Interviewer: What is the target, and where does the binder sit on it?

Designer: It is a carrier domain-containing protein from an unclassified Mesorhizobium, possibly just one domain of it. The site is mostly helical, with some adjoining loops. All structures and binding outcomes here are computed predictions, not measurements.

Interviewer: The target sequence is: MTLLEIEQLVLKTLNALVAEKVEVSMTTRMRDLGLDSLDYNELATAIESRLGWFVDDYKLWQYESVRHVADAVASQELRTAEPPAVRQVLE

The starting binder, a nanobody, is: QWQLVESGGGLVQAGGSLRLSCTASGFTGNPKNMGWYRQTAGNEREWVAFIVGGFLPFYADSVKGRFTISRDNAKNTVYLQMNSLKPEDTAVYYCAARGWGASYYSWGQGTPVTVSS

The predicted pose of the binder on its target:
Amino acid sequence: MTLLEIEQLVLKTLNALVAEKVEVSMTTRMRDLGLDSLDYNELATAIESRLGWFVDDYKLWQYESVRHVADAVASQELRTAEPPAVRQVLE
Amino acid sequence: QWQLVESGGGLVQAGGSLRLSCTASGFTGNPKNMGWYRQTAGNEREWVAFIVGGFLPFYADSVKGRFTISRDNAKNTVYLQMNSLKPEDTAVYYCAARGWGASYYSWGQGTPVTVSS
Repeated sequence: MTLLEIEQLVLKTLNALVAEKVEVSMTTRMRDLGLDSLDYNELATAIESRLGWFVDDYKLWQYESVRHVADAVASQELRTAEPPAVRQVLE
Repeated sequence: QWQLVESGGGLVQAGGSLRLSCTASGFTGNPKNMGWYRQTAGNEREWVAFIVGGFLPFYADSVKGRFTISRDNAKNTVYLQMNSLKPEDTAVYYCAARGWGASYYSWGQGTPVTVSS
């Protein structure tokens, strides 16, 4: 995927997670989106679904802006070799 | 919270199809997200397909191109159309949903699917 396609994936997913109640742009701060831990789980799952590699959840929580998330996806900085078992079983 | 009722499981030959349904009830409004997990004996539940925001679908690699998730928001019902079934798809399939502001999933009772070779 190109950087532009990755940006669109991240924006589309975040807009769905906030139900378009908040305008999301590349400069938007992640903390301003009101995301909970399951929202981050679902964002990671969406990235994994489209890109075919596993996301390190710990790293995903550290990025301050939508731009930083998109850049980290494009550079594969978020990539990990092992599937996060926690996302497979939730109760 | 949400009460989830699955249906549509059963026994099918490899290459066949099944359609699973899950209806969410017990509260007004729509769940934020709905999806499907599956579990084989002796293993953890694994994610299969999910709809984010009521419209944006995602799939596990093992089912891409074979399974289709869809949602009828008017009925709070999610469907999983499973085509080209393989013996490896044999599992108990669980519906999952969560509401706005919830940090947990509600689960259905599960519907067994058996794919014979």

Numbering is sequential along each chain, not by an antibody scheme. Is changing the binder's Gly53 to Val, in CDR2, worth it?

Designer: Probably not; predicted binding falls sharply. Gly53 just grazes the target's Ala16, and the valine candidate has no reliable pose. The loop may need glycine's small size or backbone freedom.

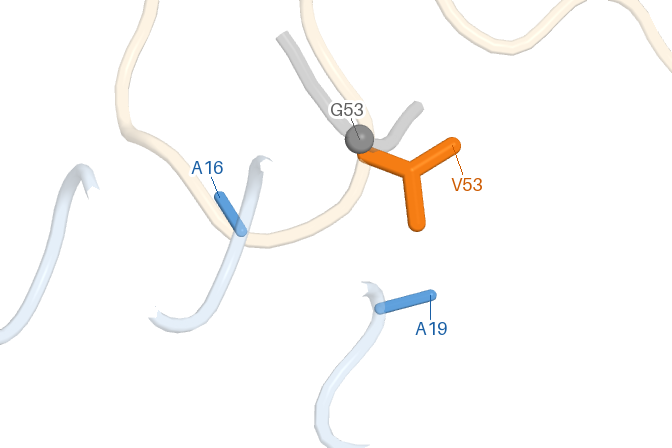
Gly53 to Val, overlaid on the earlier pose near target Ala16 and Ala19, with the old side chain gray, the new orange and target residues blue. Throughout, dashed lines are the polar contacts of just the one model drawn; the text follows the consensus of the predictions, so the two can differ.

Interviewer: With Phe58 to Asn in CDR2 and Tyr105 to Phe in CDR3, does the binder hold on any differently?

Designer: Yes, it is predicted to lose much of its hold. Phe58 rests against the target's Ala46, Ser49 and Arg50, while Tyr105 touches Leu38 and hydrogen-bonds to Glu42. The candidate gives up a ring at 58 and a hydroxyl at 105, and cannot be placed with confidence. Either loss could be responsible.

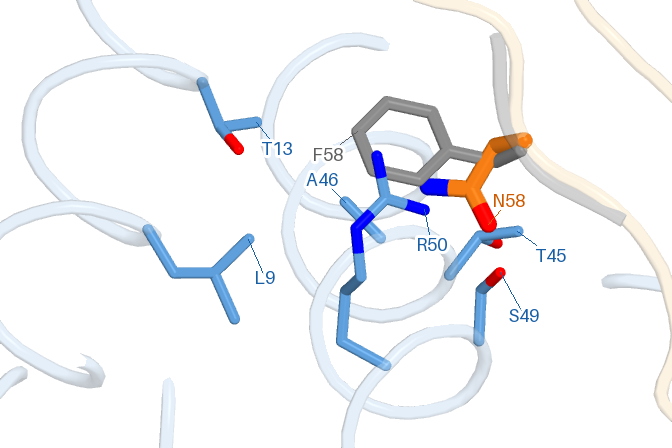
Phe58 to Asn, overlaid on the earlier pose near target Ala46, Ser49 and Arg50.

Interviewer: Does Asn33 to Thr, in CDR1, do anything to binding?

Designer: Yes, it greatly strengthens predicted binding, and this becomes the running best. Both residues touch and hydrogen-bond to the target's Glu42. Elsewhere, binder Leu56 now reaches target Thr13, and binder Trp100 reaches target Leu17. Threonine's branched side chain may steady the loop and seat the binder more closely.

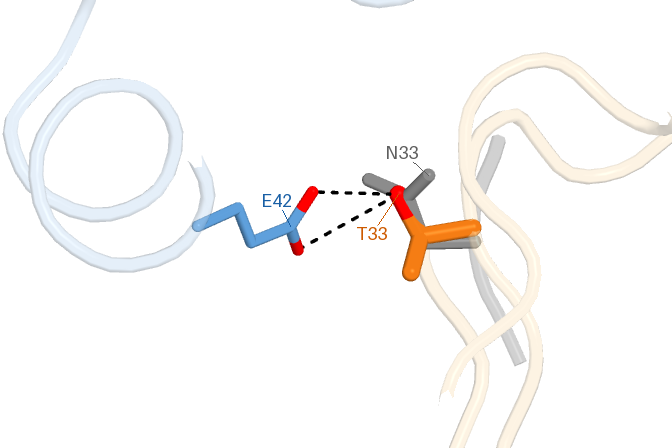
Asn33 to Thr beside target Glu42.

Interviewer: Is Ser103 to Arg, in CDR3, better, worse or the same as the running best?

Designer: About the same, as modelled, so serine stays. Both lie against the target's Asp36, and arginine forms no salt bridge despite its opposite charge.

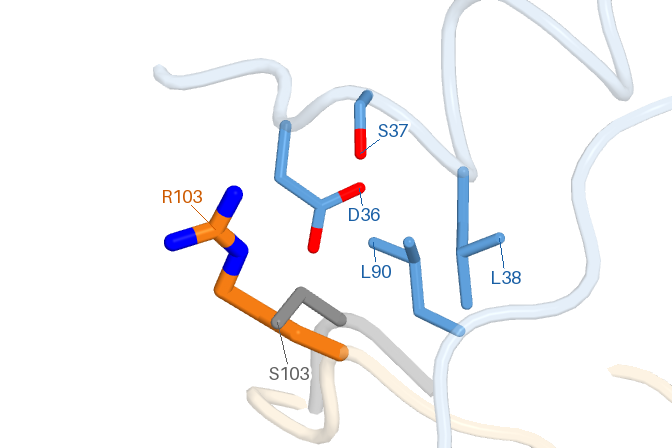
Ser103 to Arg near target Asp36, Ser37 and Leu38.

Interviewer: Are Val52 to Ile and Leu56 to Lys, both in CDR2, worth making together?

Designer: Probably not; binding is predicted to fall. Ile52 keeps valine's contacts with the target's Ala16 and Leu17 and adds Glu42, while binder Phe55 picks up target Lys12. But Leu56 lies across the target's Lys12, Thr13 and Ala16, whereas lysine only brushes Arg50. That lost packing is a plausible cause, though neither edit is isolated.

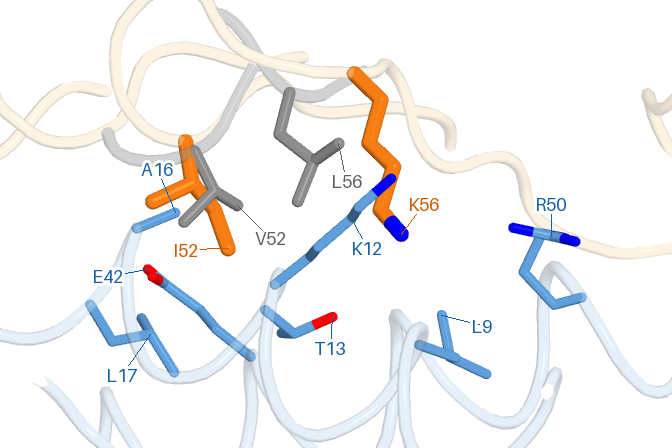
Val52 to Ile and Leu56 to Lys near target Lys12, Ala16, Leu17, Glu42 and Arg50.

Interviewer: If we change Phe58 to Leu, does the hold differ?

Designer: Not really; the prediction is much as before, and phenylalanine stays. Leucine keeps the target's Ala46 and trades Ser49 and Arg50 for Thr45. The binder's framework Lys64 also stops packing against Ser49. A smaller hydrophobic side chain apparently suffices.

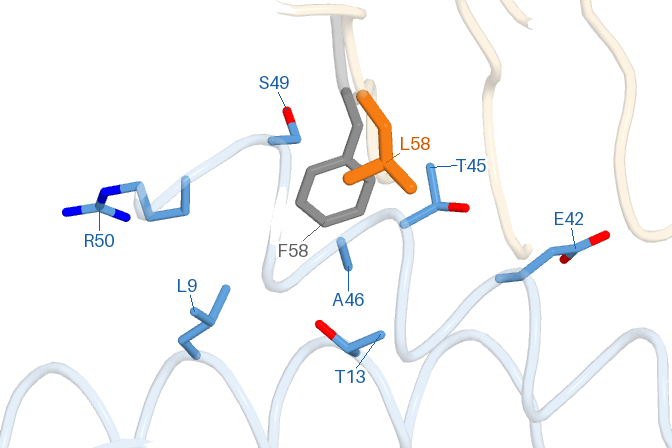
Phe58 to Leu near target Thr45, Ala46, Ser49 and Arg50.

Interviewer: Does Val52 to Ala with Phe58 to Met affect binding at all?

Designer: Yes, it severely weakens predicted binding, leaving no dependable pose. Alanine may be too short to cover the target's Ala16 and Leu17, and flexible methionine may replace the ring poorly near Ala46. Their effects cannot be separated.

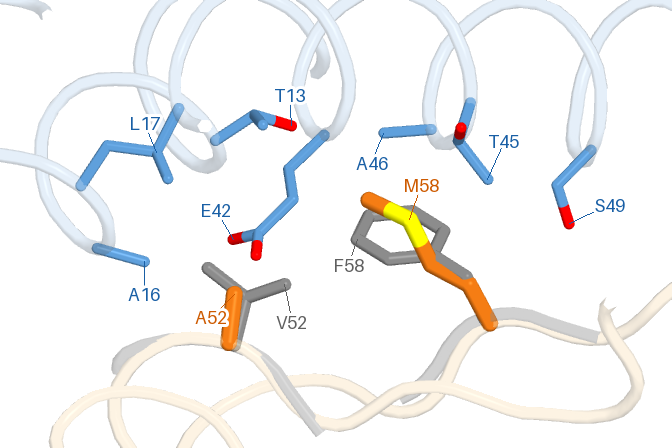
Val52 to Ala and Phe58 to Met, overlaid on the earlier pose near target Ala16, Leu17 and Ala46.

Interviewer: How does Asn30 to Asp, in CDR1, compare with the running best?

Designer: About the same in prediction, and it is not kept. Neither residue makes lasting contact with the target, so the new charge has no evident partner.

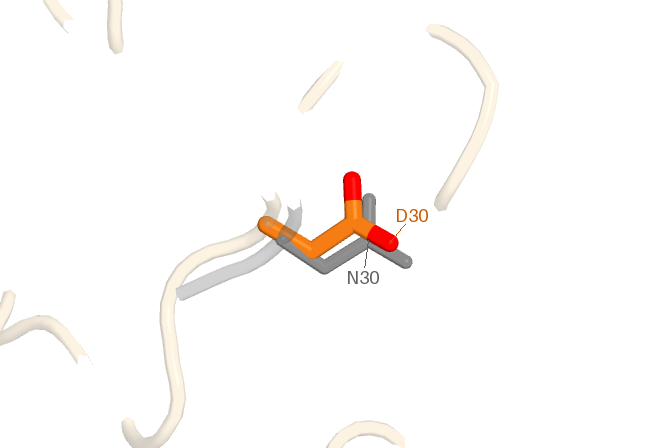
Asn30 to Asp, with no target residue close enough to draw.

Interviewer: What about Tyr105 to Arg? Worth it?

Designer: Not for binding; little change is expected, so tyrosine stays. Tyrosine touches the target's Leu38 and Val89 and hydrogen-bonds to Glu42. Arginine keeps Leu38, loses Val89, hydrogen-bonds to Asn41 and forms a salt bridge with Glu42, while binder Phe50 gains target Thr45. It looks like an even exchange between long side chains with polar tips.

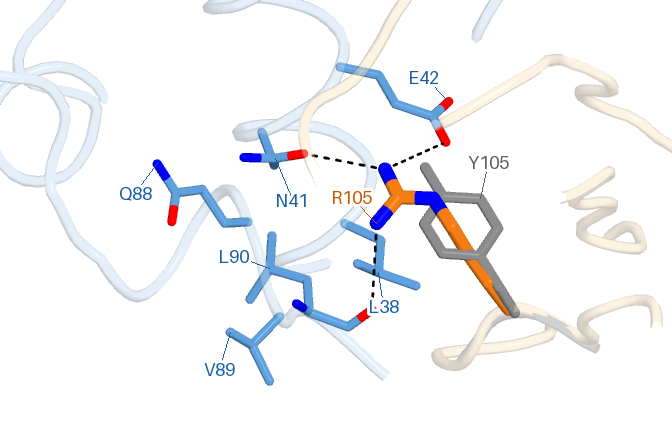
Tyr105 to Arg near target Leu38, Asn41, Glu42 and Val89.

Interviewer: Does the binder hold on differently with Phe58 to Val?

Designer: Not really; computed binding is similar, and the running best stands. Valine still meets the target's Ala46 and Ser49, though not Arg50. Like leucine, it suggests the ring is dispensable.

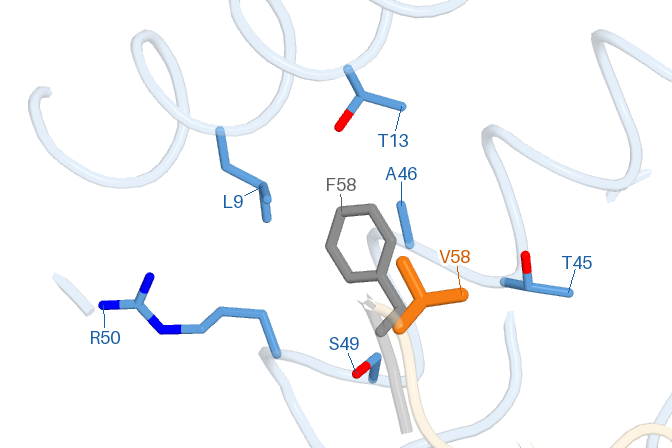
Phe58 to Val near target Ala46, Ser49 and Arg50.

Interviewer: Does Arg98 to Val, in CDR3, do anything?

Designer: Yes, predicted binding becomes far weaker. Arg98 forms salt bridges with the target's Asp36, Asp39 and Glu42 and leans on Leu38. With valine, no convincing pose emerges, probably because a short, uncharged side chain cannot engage that acidic cluster.

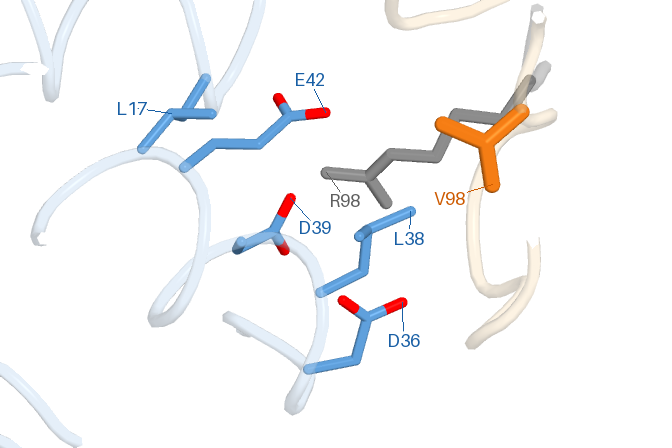
Arg98 to Val near target Asp36, Leu38, Asp39 and Glu42.

Interviewer: Is Pro31 to Leu in CDR1, with Gly54 to Lys in CDR2, better, worse or the same?

Designer: Better, as predicted, and both edits carry forward. Neither residue at 31 has a steady target contact, nor does Gly54, and Lys54 only skims the target's Glu20. Binder Phe50 gains target Thr45, while binder Phe55 loses target Ala16. Charge attraction or altered loop shape might help, but the contacts don't explain the gain or say which edit supplies it.

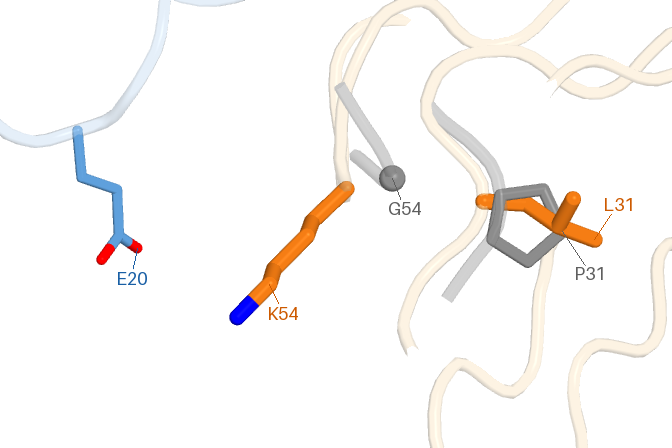
Pro31 to Leu and Gly54 to Lys, with target Glu20.

Interviewer: Would Pro57 to Gln with Phe58 to Gln, in CDR2, be worthwhile?

Designer: Probably not; a large drop in binding is predicted. Pro57's backbone hydrogen bond to the target's Arg50 disappears. Phe58 here touches the target's Leu9, Ala46, Ser49 and Arg50, but glutamine keeps only Ala46. Binder Val52 also loses target Leu17, although binder Leu56 gains target Ala16. Losing proline's rigidity, the hydrophobic packing, or both may unsettle the loop.

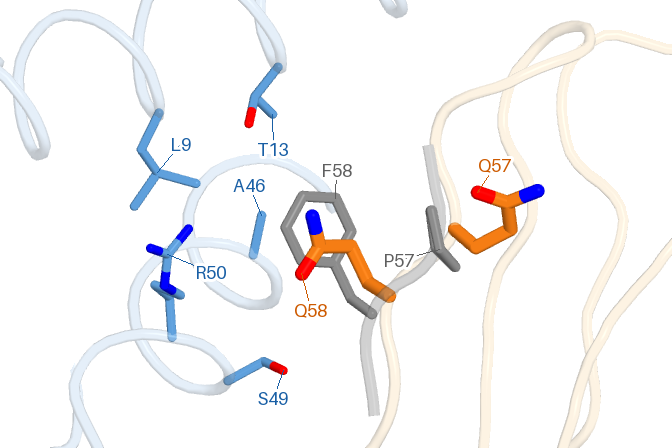
Pro57 to Gln and Phe58 to Gln near target Leu9, Ala46, Ser49 and Arg50.

Interviewer: If we change Val52 to Leu, is the hold any different?

Designer: Yes, it is predicted to hold better, making this the running best. Leucine keeps the target's Leu17 and exchanges Ala16 for Glu42, while binder Leu56 loses target Thr13. Its longer reach may fill this space better. Isoleucine also reaches Glu42, but any benefit there could be masked by the accompanying Leu56 to Lys.

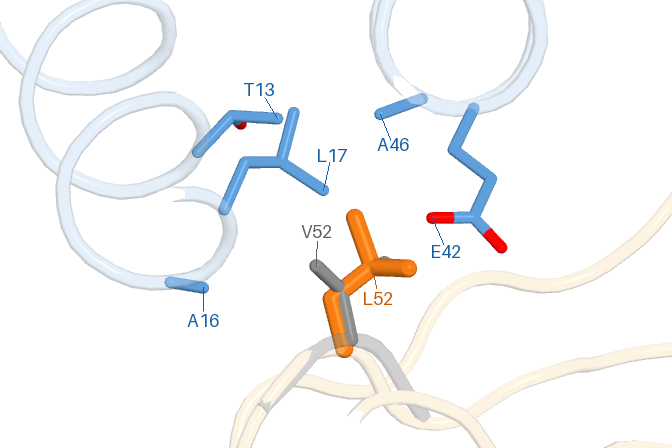
Val52 to Leu near target Ala16, Leu17 and Glu42.

Interviewer: Does Ser103 to Asp change binding at all?

Designer: Not really; it is modelled as neutral and is not kept. Aspartate touches the target's Asp36 as serine does, with no apparent penalty for the like charges.

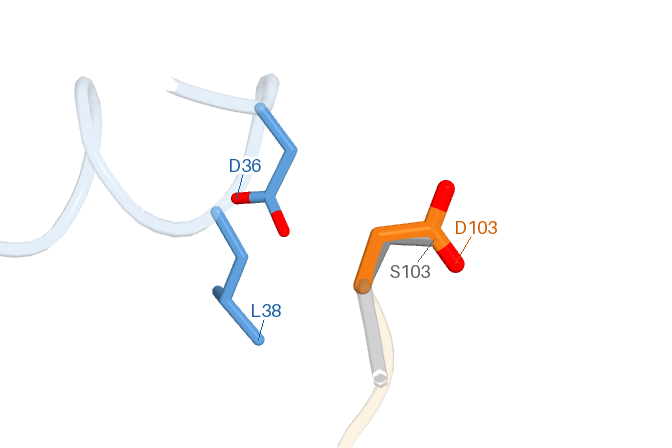
Ser103 to Asp near target Asp36 and Leu38.

Interviewer: Is Ser103 to Thr better, worse or the same as the running best?

Designer: About the same in prediction, so serine remains. The contact with the target's Asp36 persists, and seems indifferent to the sizes and charges tried.

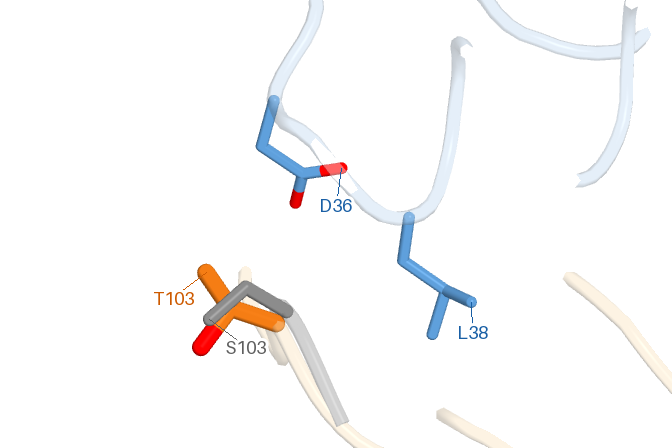
Ser103 to Thr near target Asp36 and Leu38.

Interviewer: Is Trp100 to Arg, in CDR3, worth it?

Designer: Not for binding; no real change is expected, and tryptophan stays. Its ring covers the target's Leu17, Val18 and Ala19. Arginine instead hydrogen-bonds to Val18's backbone, and the binder's framework Tyr37 gains target Val89. These may offset the lost packing.

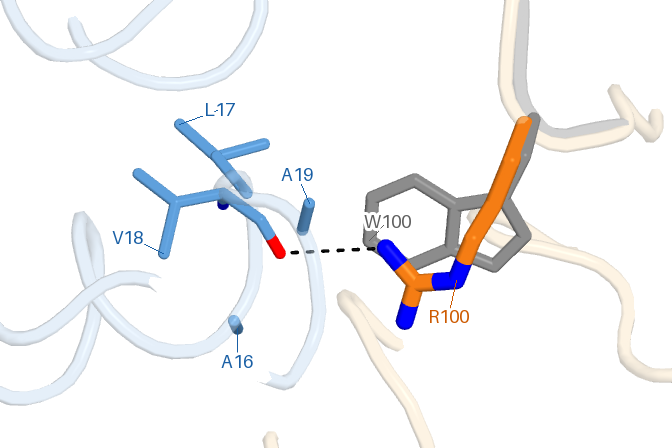
Trp100 to Arg near target Leu17, Val18 and Ala19.

Interviewer: Which candidate ranks highest overall?

Designer: The one carrying Pro31 to Leu, Asn33 to Thr, Val52 to Leu and Gly54 to Lys. It is predicted to bind far better than the start, with a confidently modelled interface.

Its sequence is: QWQLVESGGGLVQAGGSLRLSCTASGFTGNLKTMGWYRQTAGNEREWVAFILGKFLPFYADSVKGRFTISRDNAKNTVYLQMNSLKPEDTAVYYCAARGWGASYYSWGQGTPVTVSS

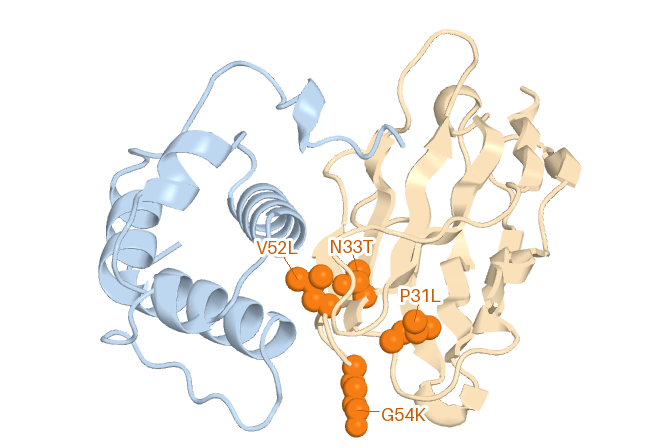
The final complex, with the target pale blue, the binder pale orange and side chains that differ from the start as orange spheres.

Interviewer: So what does this target want from a binder?

Designer: The predictions favor arginine at binder position 98, facing the target's acidic Asp36, Asp39 and Glu42. Binder Lys32 also pairs with Asp39, though no edit tests it. Around the target's Glu42, they prefer threonine to asparagine at 33 and accept tyrosine or arginine at 105, both able to donate a hydrogen bond.

Beside that polar core, they favor hydrophobic CDR2 side chains: leucine at 52 against target Leu17, phenylalanine, leucine or valine at 58 against target Ala46, and probably leucine at 56 against target Lys12. Binder Leu31 and Lys54 are favored as a pair, while positions 30, 100 and 103 tolerate the replacements tried.

The predictions argue most clearly against valine at 53 or 98. They also caution against shrinking 52, replacing Pro57 or making 56 or 58 polar, though that evidence comes only from paired edits.